Fitting a helical minibinder to a bacterial polyketide cyclase

A tryptophan on a loop of the target, a bacterial polyketide cyclase, marked the site studied here. The site also included a cluster of phenylalanines, several arginines and a proline-rich loop near the end of the chain. The binder was a helical protein of 86 residues. All structures and binding effects described here were calculated, and none was measured.

Target sequence: MTITTEKSKEIVLAFYERYNARDVEGAVSYLGETYMQHNPWVTDGPEGFRRFVTFLRDNFPDGRNEVKRVIAEHDIVCLHVHSRRVPGETGRAIMDVFRVDERGKIVEHWDVIQAIPDNIYPPVNDNGYF

Starting binder sequence: MSKYEEFLKKFEELMKELAENPEKLTSKEMLEKLEELRKAANEAAKENPDDKIKRLVVAELLALAEETVFVVMFLPSVKREEEEEQ

Structure prediction before any mutation:
Amino acid sequence: MTITTEKSKEIVLAFYERYNARDVEGAVSYLGETYMQHNPWVTDGPEGFRRFVTFLRDNFPDGRNEVKRVIAEHDIVCLHVHSRRVPGETGRAIMDVFRVDERGKIVEHWDVIQAIPDNIYPPVNDNGYF
Amino acid sequence: MSKYEEFLKKFEELMKELAENPEKLTSKEMLEKLEELRKAANEAAKENPDDKIKRLVVAELLALAEETVFVVMFLPSVKREEEEEQ
Repeated sequence: MTITTEKSKEIVLAFYERYNARDVEGAVSYLGETYMQHNPWVTDGPEGFRRFVTFLRDNFPDGRNEVKRVIAEHDIVCLHVHSRRVPGETGRAIMDVFRVDERGKIVEHWDVIQAIPDNIYPPVNDNGYF
Repeated sequence: MSKYEEFLKKFEELMKELAENPEKLTSKEMLEKLEELRKAANEAAKENPDDKIKRLVVAELLALAEETVFVVMFLPSVKREEEEEQ
């Protein structure tokens, strides 16, 4: 049986809510054992993710990832995110991409990260990053 | 020294500390130095309102420093197989 777009999206958004809350074990519970990580600083599997979220909780407890757009197709879900590690910073624009398997477990992750340069380099348009 | 030159000096000093002696800085100290660098970046930008290249350089180097600090703070959480076996 194939996972539906709607189910994949639901799973990833629920996971992301736990991740945002720094609910380490709650977020980890959504991951499959094969959680293949494409961020070069985080190791594969639930343990690599557990270490990363624990690090965020311990060092950036008030950080928040605001989901701006969701794009999903079958087992792939892409989140367009305004990420801030501390309140008040301009932060980063992130594309977080996840793959969900037929059991409803998140088994693969990619990200792309763009810094938002605040007032240091003014943009040539008025549309912002989102 | 100009604010732009002060920023470049603070940037270089932070990168050298992180690369050569990361264990000598706590996470709090790293974040404090990053905040000082961010303030210097804002001053350099204010000093150069019409110099888009200097402002681009400052913006890109600050972004690099932010991610470098973030990764360095995280690295002790990652165990290499070599370390675990010894």

In the starting model, the binder's third helix supplied most of the interface. Its F70, V71, M73 and F74 lay against a hydrophobic patch that included the target's W41, F52, F55 and F60, and its E67 paired with the target's R85 and R92. Earlier in that helix, R55, L56, V58 and A59 met the target loop running from N119 to P122. Each variant carried one substitution in the binder and was compared with the baseline, the best design up to that point.

Against the target, S77T made for an essentially unchanged binder in the prediction. The serine, on the third helix, had only grazed the target's F55, and the threonine grazed the target's R51 instead. Neither small polar side chain was much engaged, which probably left the extra methyl group with little to do. The starting design remained the baseline.

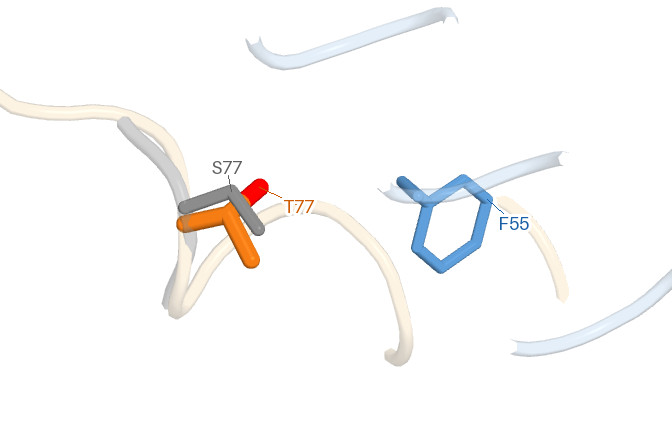
Binder substitution S77T beside target F55, with the old side chain in gray, the new one in orange and target residues in blue. Dashes in these pictures mark polar contacts in a single prediction; the description keeps to bonds found in a majority of the models.

Predicted affinity following M73Y decreased sharply from the baseline. The third-helix methionine had rested against the target's F55, N59 and F60, whereas the tyrosine kept only F55. Methionine can bend to follow an uneven surface, and a rigid ring apparently could not fill the same space. The methionine was kept.

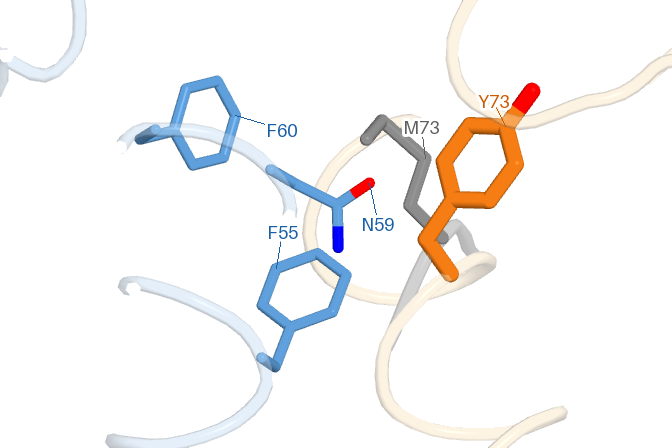
Binder substitution M73Y with target F55, N59 and F60.

When E66W was applied, modelled binding persisted at about the same strength. The glutamate, also on the third helix, had made only glancing contact with the target's R85 and R92. The tryptophan lay against the target's F60 and R85, a plausible setting for a broad ring, but the new packing brought no net gain and was not adopted.

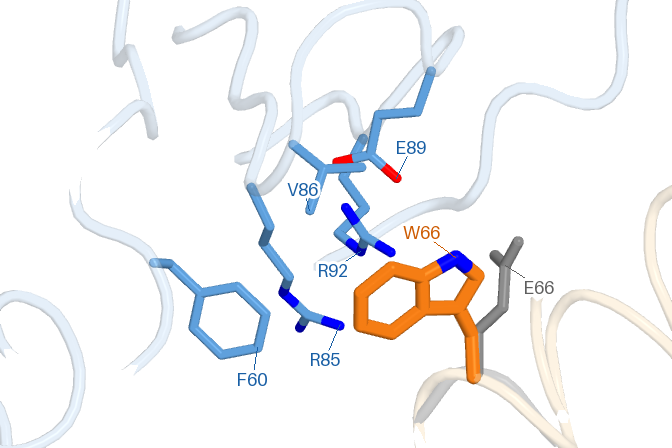
Binder substitution E66W with target F60, R85, V86, E89 and R92.

E66Y, at the same position, made for a much worse predicted binder. In place of the glutamate's light contacts, the tyrosine merely brushed the target's R85 and E89. Neither bulk nor loss of charge could account for this alone, since tryptophan was larger and also uncharged. Perhaps tryptophan's packing offset a cost that tyrosine could not, but the contacts did not explain so large a drop. E66 stayed.

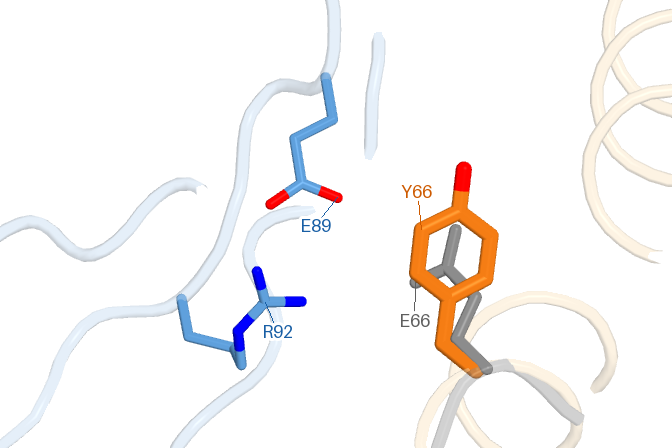
Binder substitution E66Y with target E89 and R92.

Computed affinity following L56Y was maintained. The binder's leucine, on the third helix, had packed against the target's Y121, and the tyrosine did the same. This contact seemed to accept either an aliphatic or an aromatic partner, and the baseline did not change.

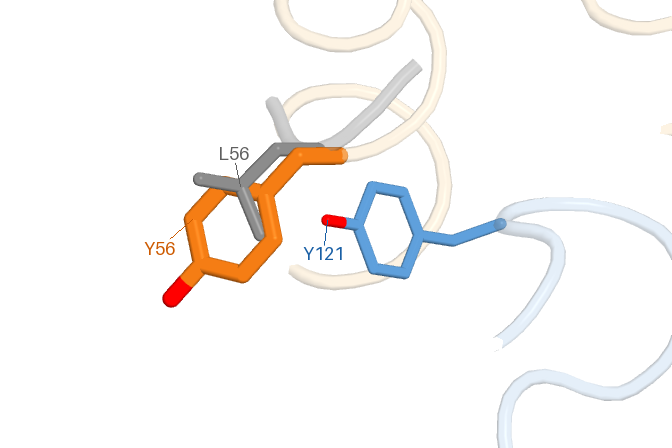
Binder substitution L56Y with target Y121.

With K52R, the hold on the target was predicted to strengthen. The lysine, on the third helix, had scarcely reached the target's Y121. The arginine packed against that ring and formed a hydrogen bond to the backbone of the target's P122. Elsewhere, the binder's E81 gained packing and a hydrogen bond with the target's T43. Both lysine and arginine are positive, so the benefit probably came from arginine's flat guanidinium group, which can lie against a ring while donating hydrogen bonds. K52R was carried forward as the new baseline.

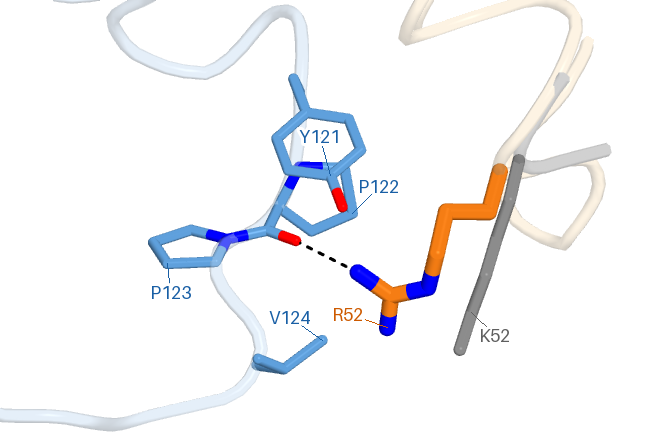
Binder substitution K52R with target Y121, P122, P123 and V124.

N42L made for a binder predicted to match this baseline. On the second helix, the asparagine had packed against the target's I120, and the leucine preserved that contact. A nonpolar side chain might seem the natural partner for isoleucine, yet it offered no evident advantage over an amide of similar size, and it was set aside.

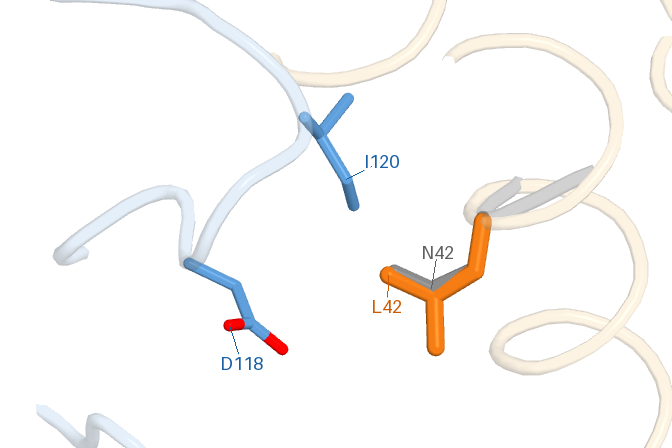
Binder substitution N42L with target D118 and I120.

Expected affinity following E82D stayed about level. Neither acid, near the end of the third helix, had a lasting contact with the target. The binder's E67 regained a salt bridge to the target's R92, which the K52R model had lacked, while the binder's E81 lost its contacts with the target's T43 and R51. These shifts may have cancelled, or may have mattered little. The baseline stood.

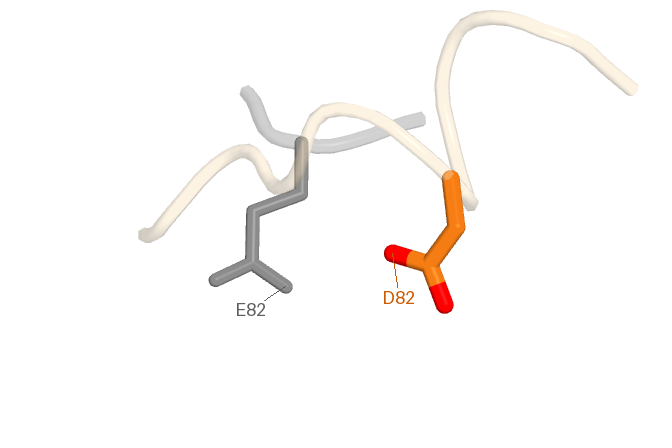
Binder substitution E82D, with the old binder laid onto the new pose and no target residue close enough to be drawn.

When P76V was applied, modelled binding strengthened. Neither the proline nor the valine made steady contact with the target, so the effect was presumably indirect. Proline lacks the backbone NH needed for helical hydrogen bonding, and replacing it may have steadied the third helix just beyond M73 and F74. The binder's E67 recovered its salt bridge to the target's R92, although the binder's F74 lost the target's V42 and its E81 lost the target's T43. Those exchanges did not themselves explain the gain. The baseline became K52R+P76V.

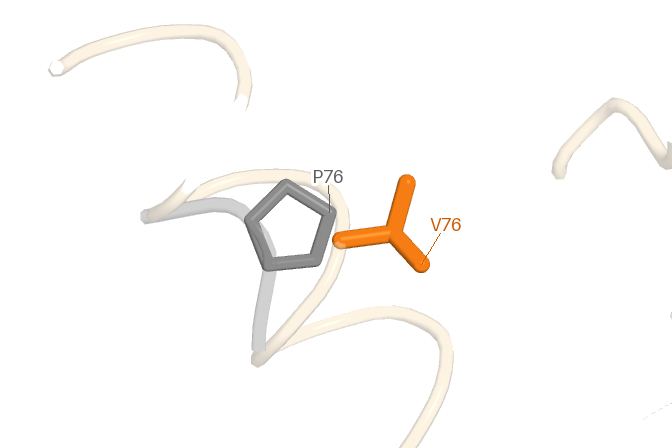
Binder substitution P76V, with no target residue close enough to be drawn.

Against the target, A45I made for a worse binder in the calculations. The second-helix alanine had sat against the target's I120, but the isoleucine only skimmed the target's N119. The binder's N42 and V58 also lost I120, and its R55 stopped packing on the target's P122. New packing of binder R52 on target P122 and binder L75 on target W41 did not compensate. The branched side chain probably crowded the space that received I120, so alanine was retained.

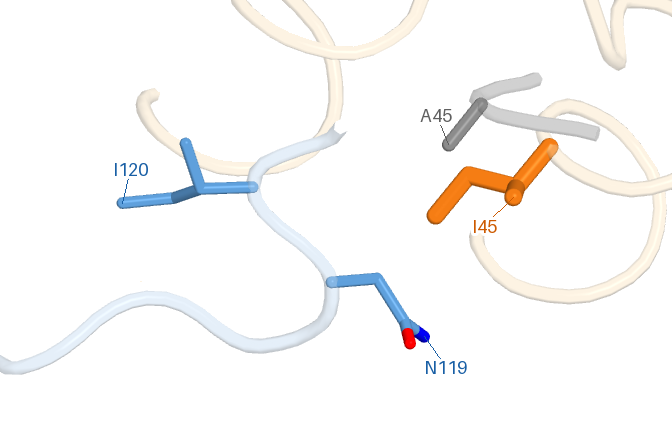
Binder substitution A45I with target N119 and I120.

Predicted affinity following K16R was maintained. This first-helix position had no steady contact with the target as either lysine or arginine. The same exchange had helped at binder position 52, but here the guanidinium group had no target partner, and it was not kept.

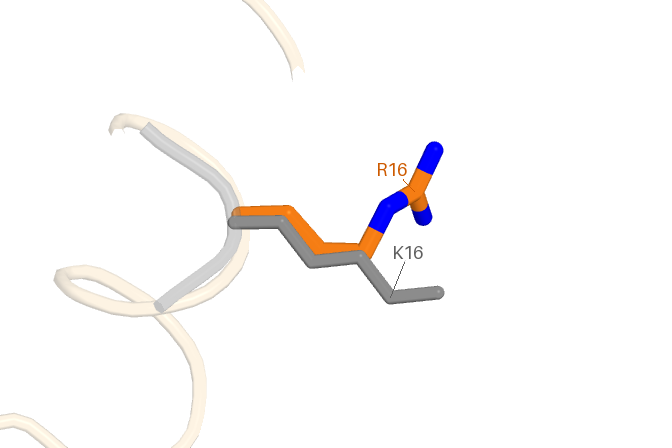
Binder substitution K16R, with no target residue close enough to be drawn.

With F70D, binding was expected to weaken greatly. The third-helix phenylalanine had nestled among the target's F52, F55, L56, F60 and R85. The aspartate gave up that packing and formed salt bridges with the target's R85 and R92, while the binder's E67 lost its own bridge to R85. A new hydrogen bond also joined binder R52 to target Y121. The charge pairs evidently could not replace a large ring in a hydrophobic patch, especially when a neighboring acid had already served those arginines. F70 stayed.

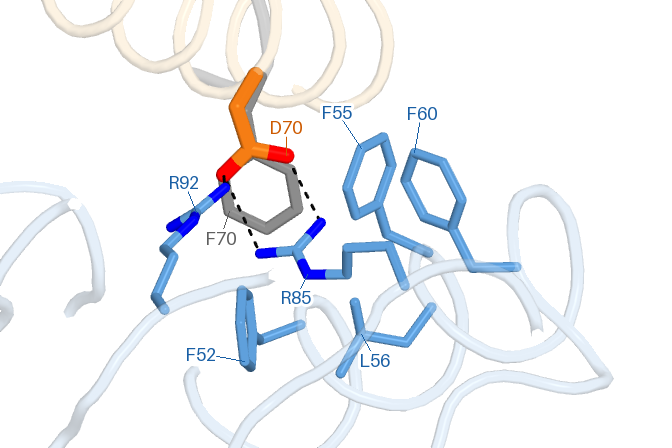
Binder substitution F70D with target F52, F55, L56, F60, R85 and R92.

R55F made for a far poorer predicted binder. The third-helix arginine had hydrogen-bonded to the backbone of the target's N119 and I120 and packed against I120 and P122. The phenylalanine, whose side chain cannot donate such bonds, kept no steady contact. The binder's R52 traded its backbone bond from target P122 to I120, its V58 lost I120, and its M73 lost the target's N59. Binder K28 and R38 found new polar partners in target N59 and D118, respectively. This broad rearrangement suggested that the arginine had helped fix the binder's position on the loop, and it was retained.

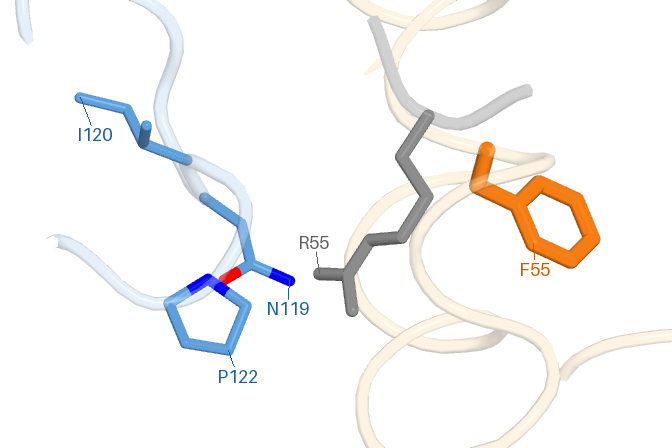
Binder substitution R55F with target N119, I120 and P122.

Computed affinity following E82R held roughly steady. In the K52R+P76V baseline, the binder's E82 had formed a salt bridge with the target's R51, and the arginine put a like charge near it instead. That even a charge reversal was tolerated suggested an exposed pairing of little weight, since water screens surface charges. The baseline was unchanged.

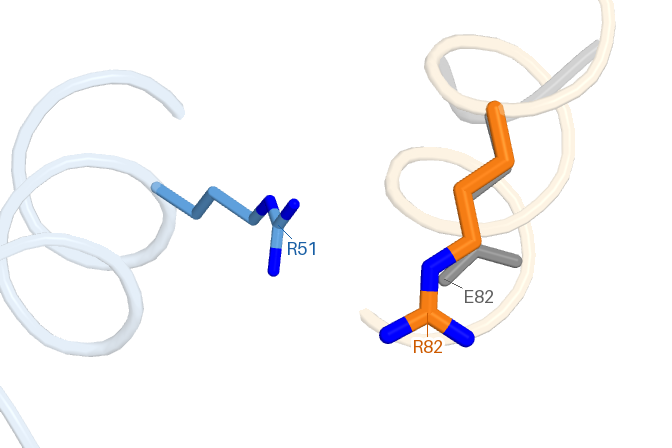
Binder substitution E82R with target R51.

When R38F was applied, modelled binding persisted much as before. Neither the second-helix arginine nor the phenylalanine engaged the target consistently. A hydrophobic ring generally needs a surface to cover, and this one apparently found none, so it was not taken up.

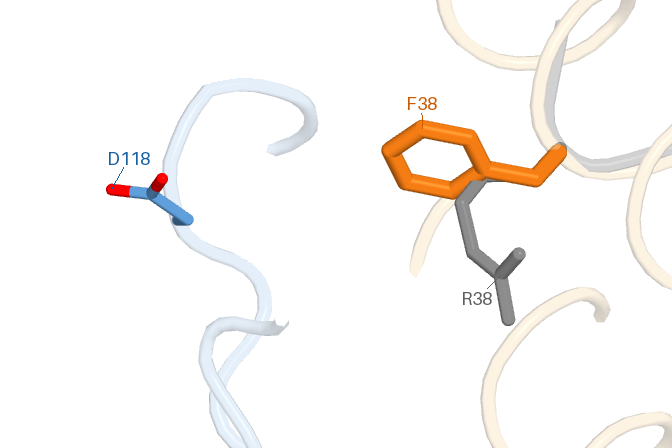
Binder substitution R38F with target D118.

F74G made for a much weaker binder in the prediction. The third-helix phenylalanine had packed against the target's W41, F52 and F55, while the glycine was left with only a faint contact to the target's F55. Removing the ring probably left a gap against this aromatic surface, and glycine's flexibility may also have loosened the helix. F74 was kept.

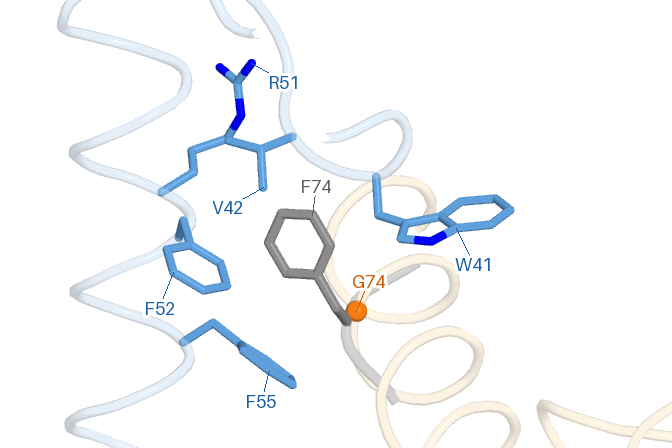
Binder substitution F74G with target W41, V42, R51, F52 and F55.

Predicted affinity following E82D, now made on K52R+P76V, was maintained. The shorter acid preserved the glutamate's salt bridge with the target's R51. Together with the earlier variants at this position, the result suggested that neither length nor charge mattered much there. The baseline stood.

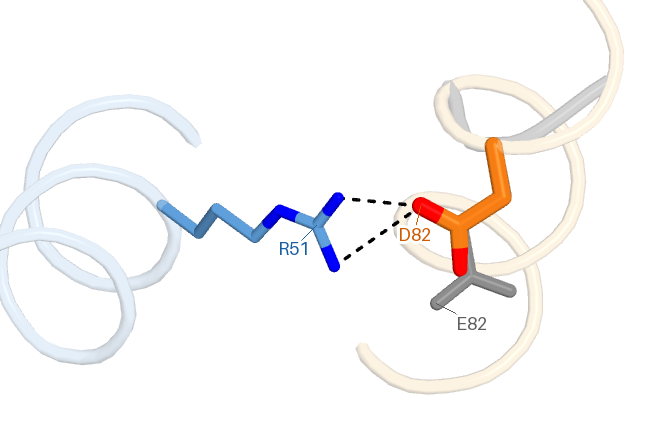
Binder substitution E82D with target R51.

The best design overall was K52R+P76V. It was predicted to bind far better than the starting design, and its interface was modelled with confidence.

Final binder sequence: MSKYEEFLKKFEELMKELAENPEKLTSKEMLEKLEELRKAANEAAKENPDDRIKRLVVAELLALAEETVFVVMFLVSVKREEEEEQ

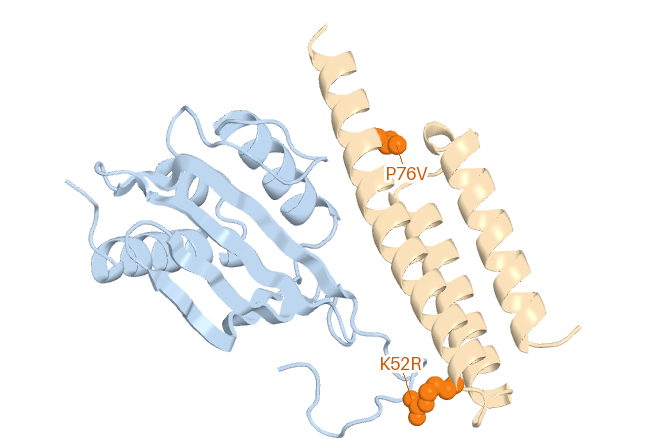
The whole final complex, with the target in pale blue, the binder in pale orange and the side chains that differ from the start as orange spheres.

The predictions favored a binder that held two regions of this target. At the hydrophobic patch around the target's W41, F52, F55 and F60, they favored phenylalanines at binder positions 70 and 74 and a flexible methionine at 73, with valine preferred to proline at 76 in the same helix. At the target loop from N119 to P122, they favored arginines at binder positions 52 and 55, which both packed on the loop and bonded to its backbone, and a small alanine at 45 that left room for the target's I120. The binder's E67 complemented the target's R85 and R92, though it was never substituted, and binder positions 16, 38, 42, 56, 77 and 82 tolerated the changes tried. The substitutions to avoid, by these predictions, were those that replaced the ring at binder position 70 or 74 with a charge or a gap, crowded position 45, removed the hydrogen-bond donors at 55, or put tyrosine at 66 or 73.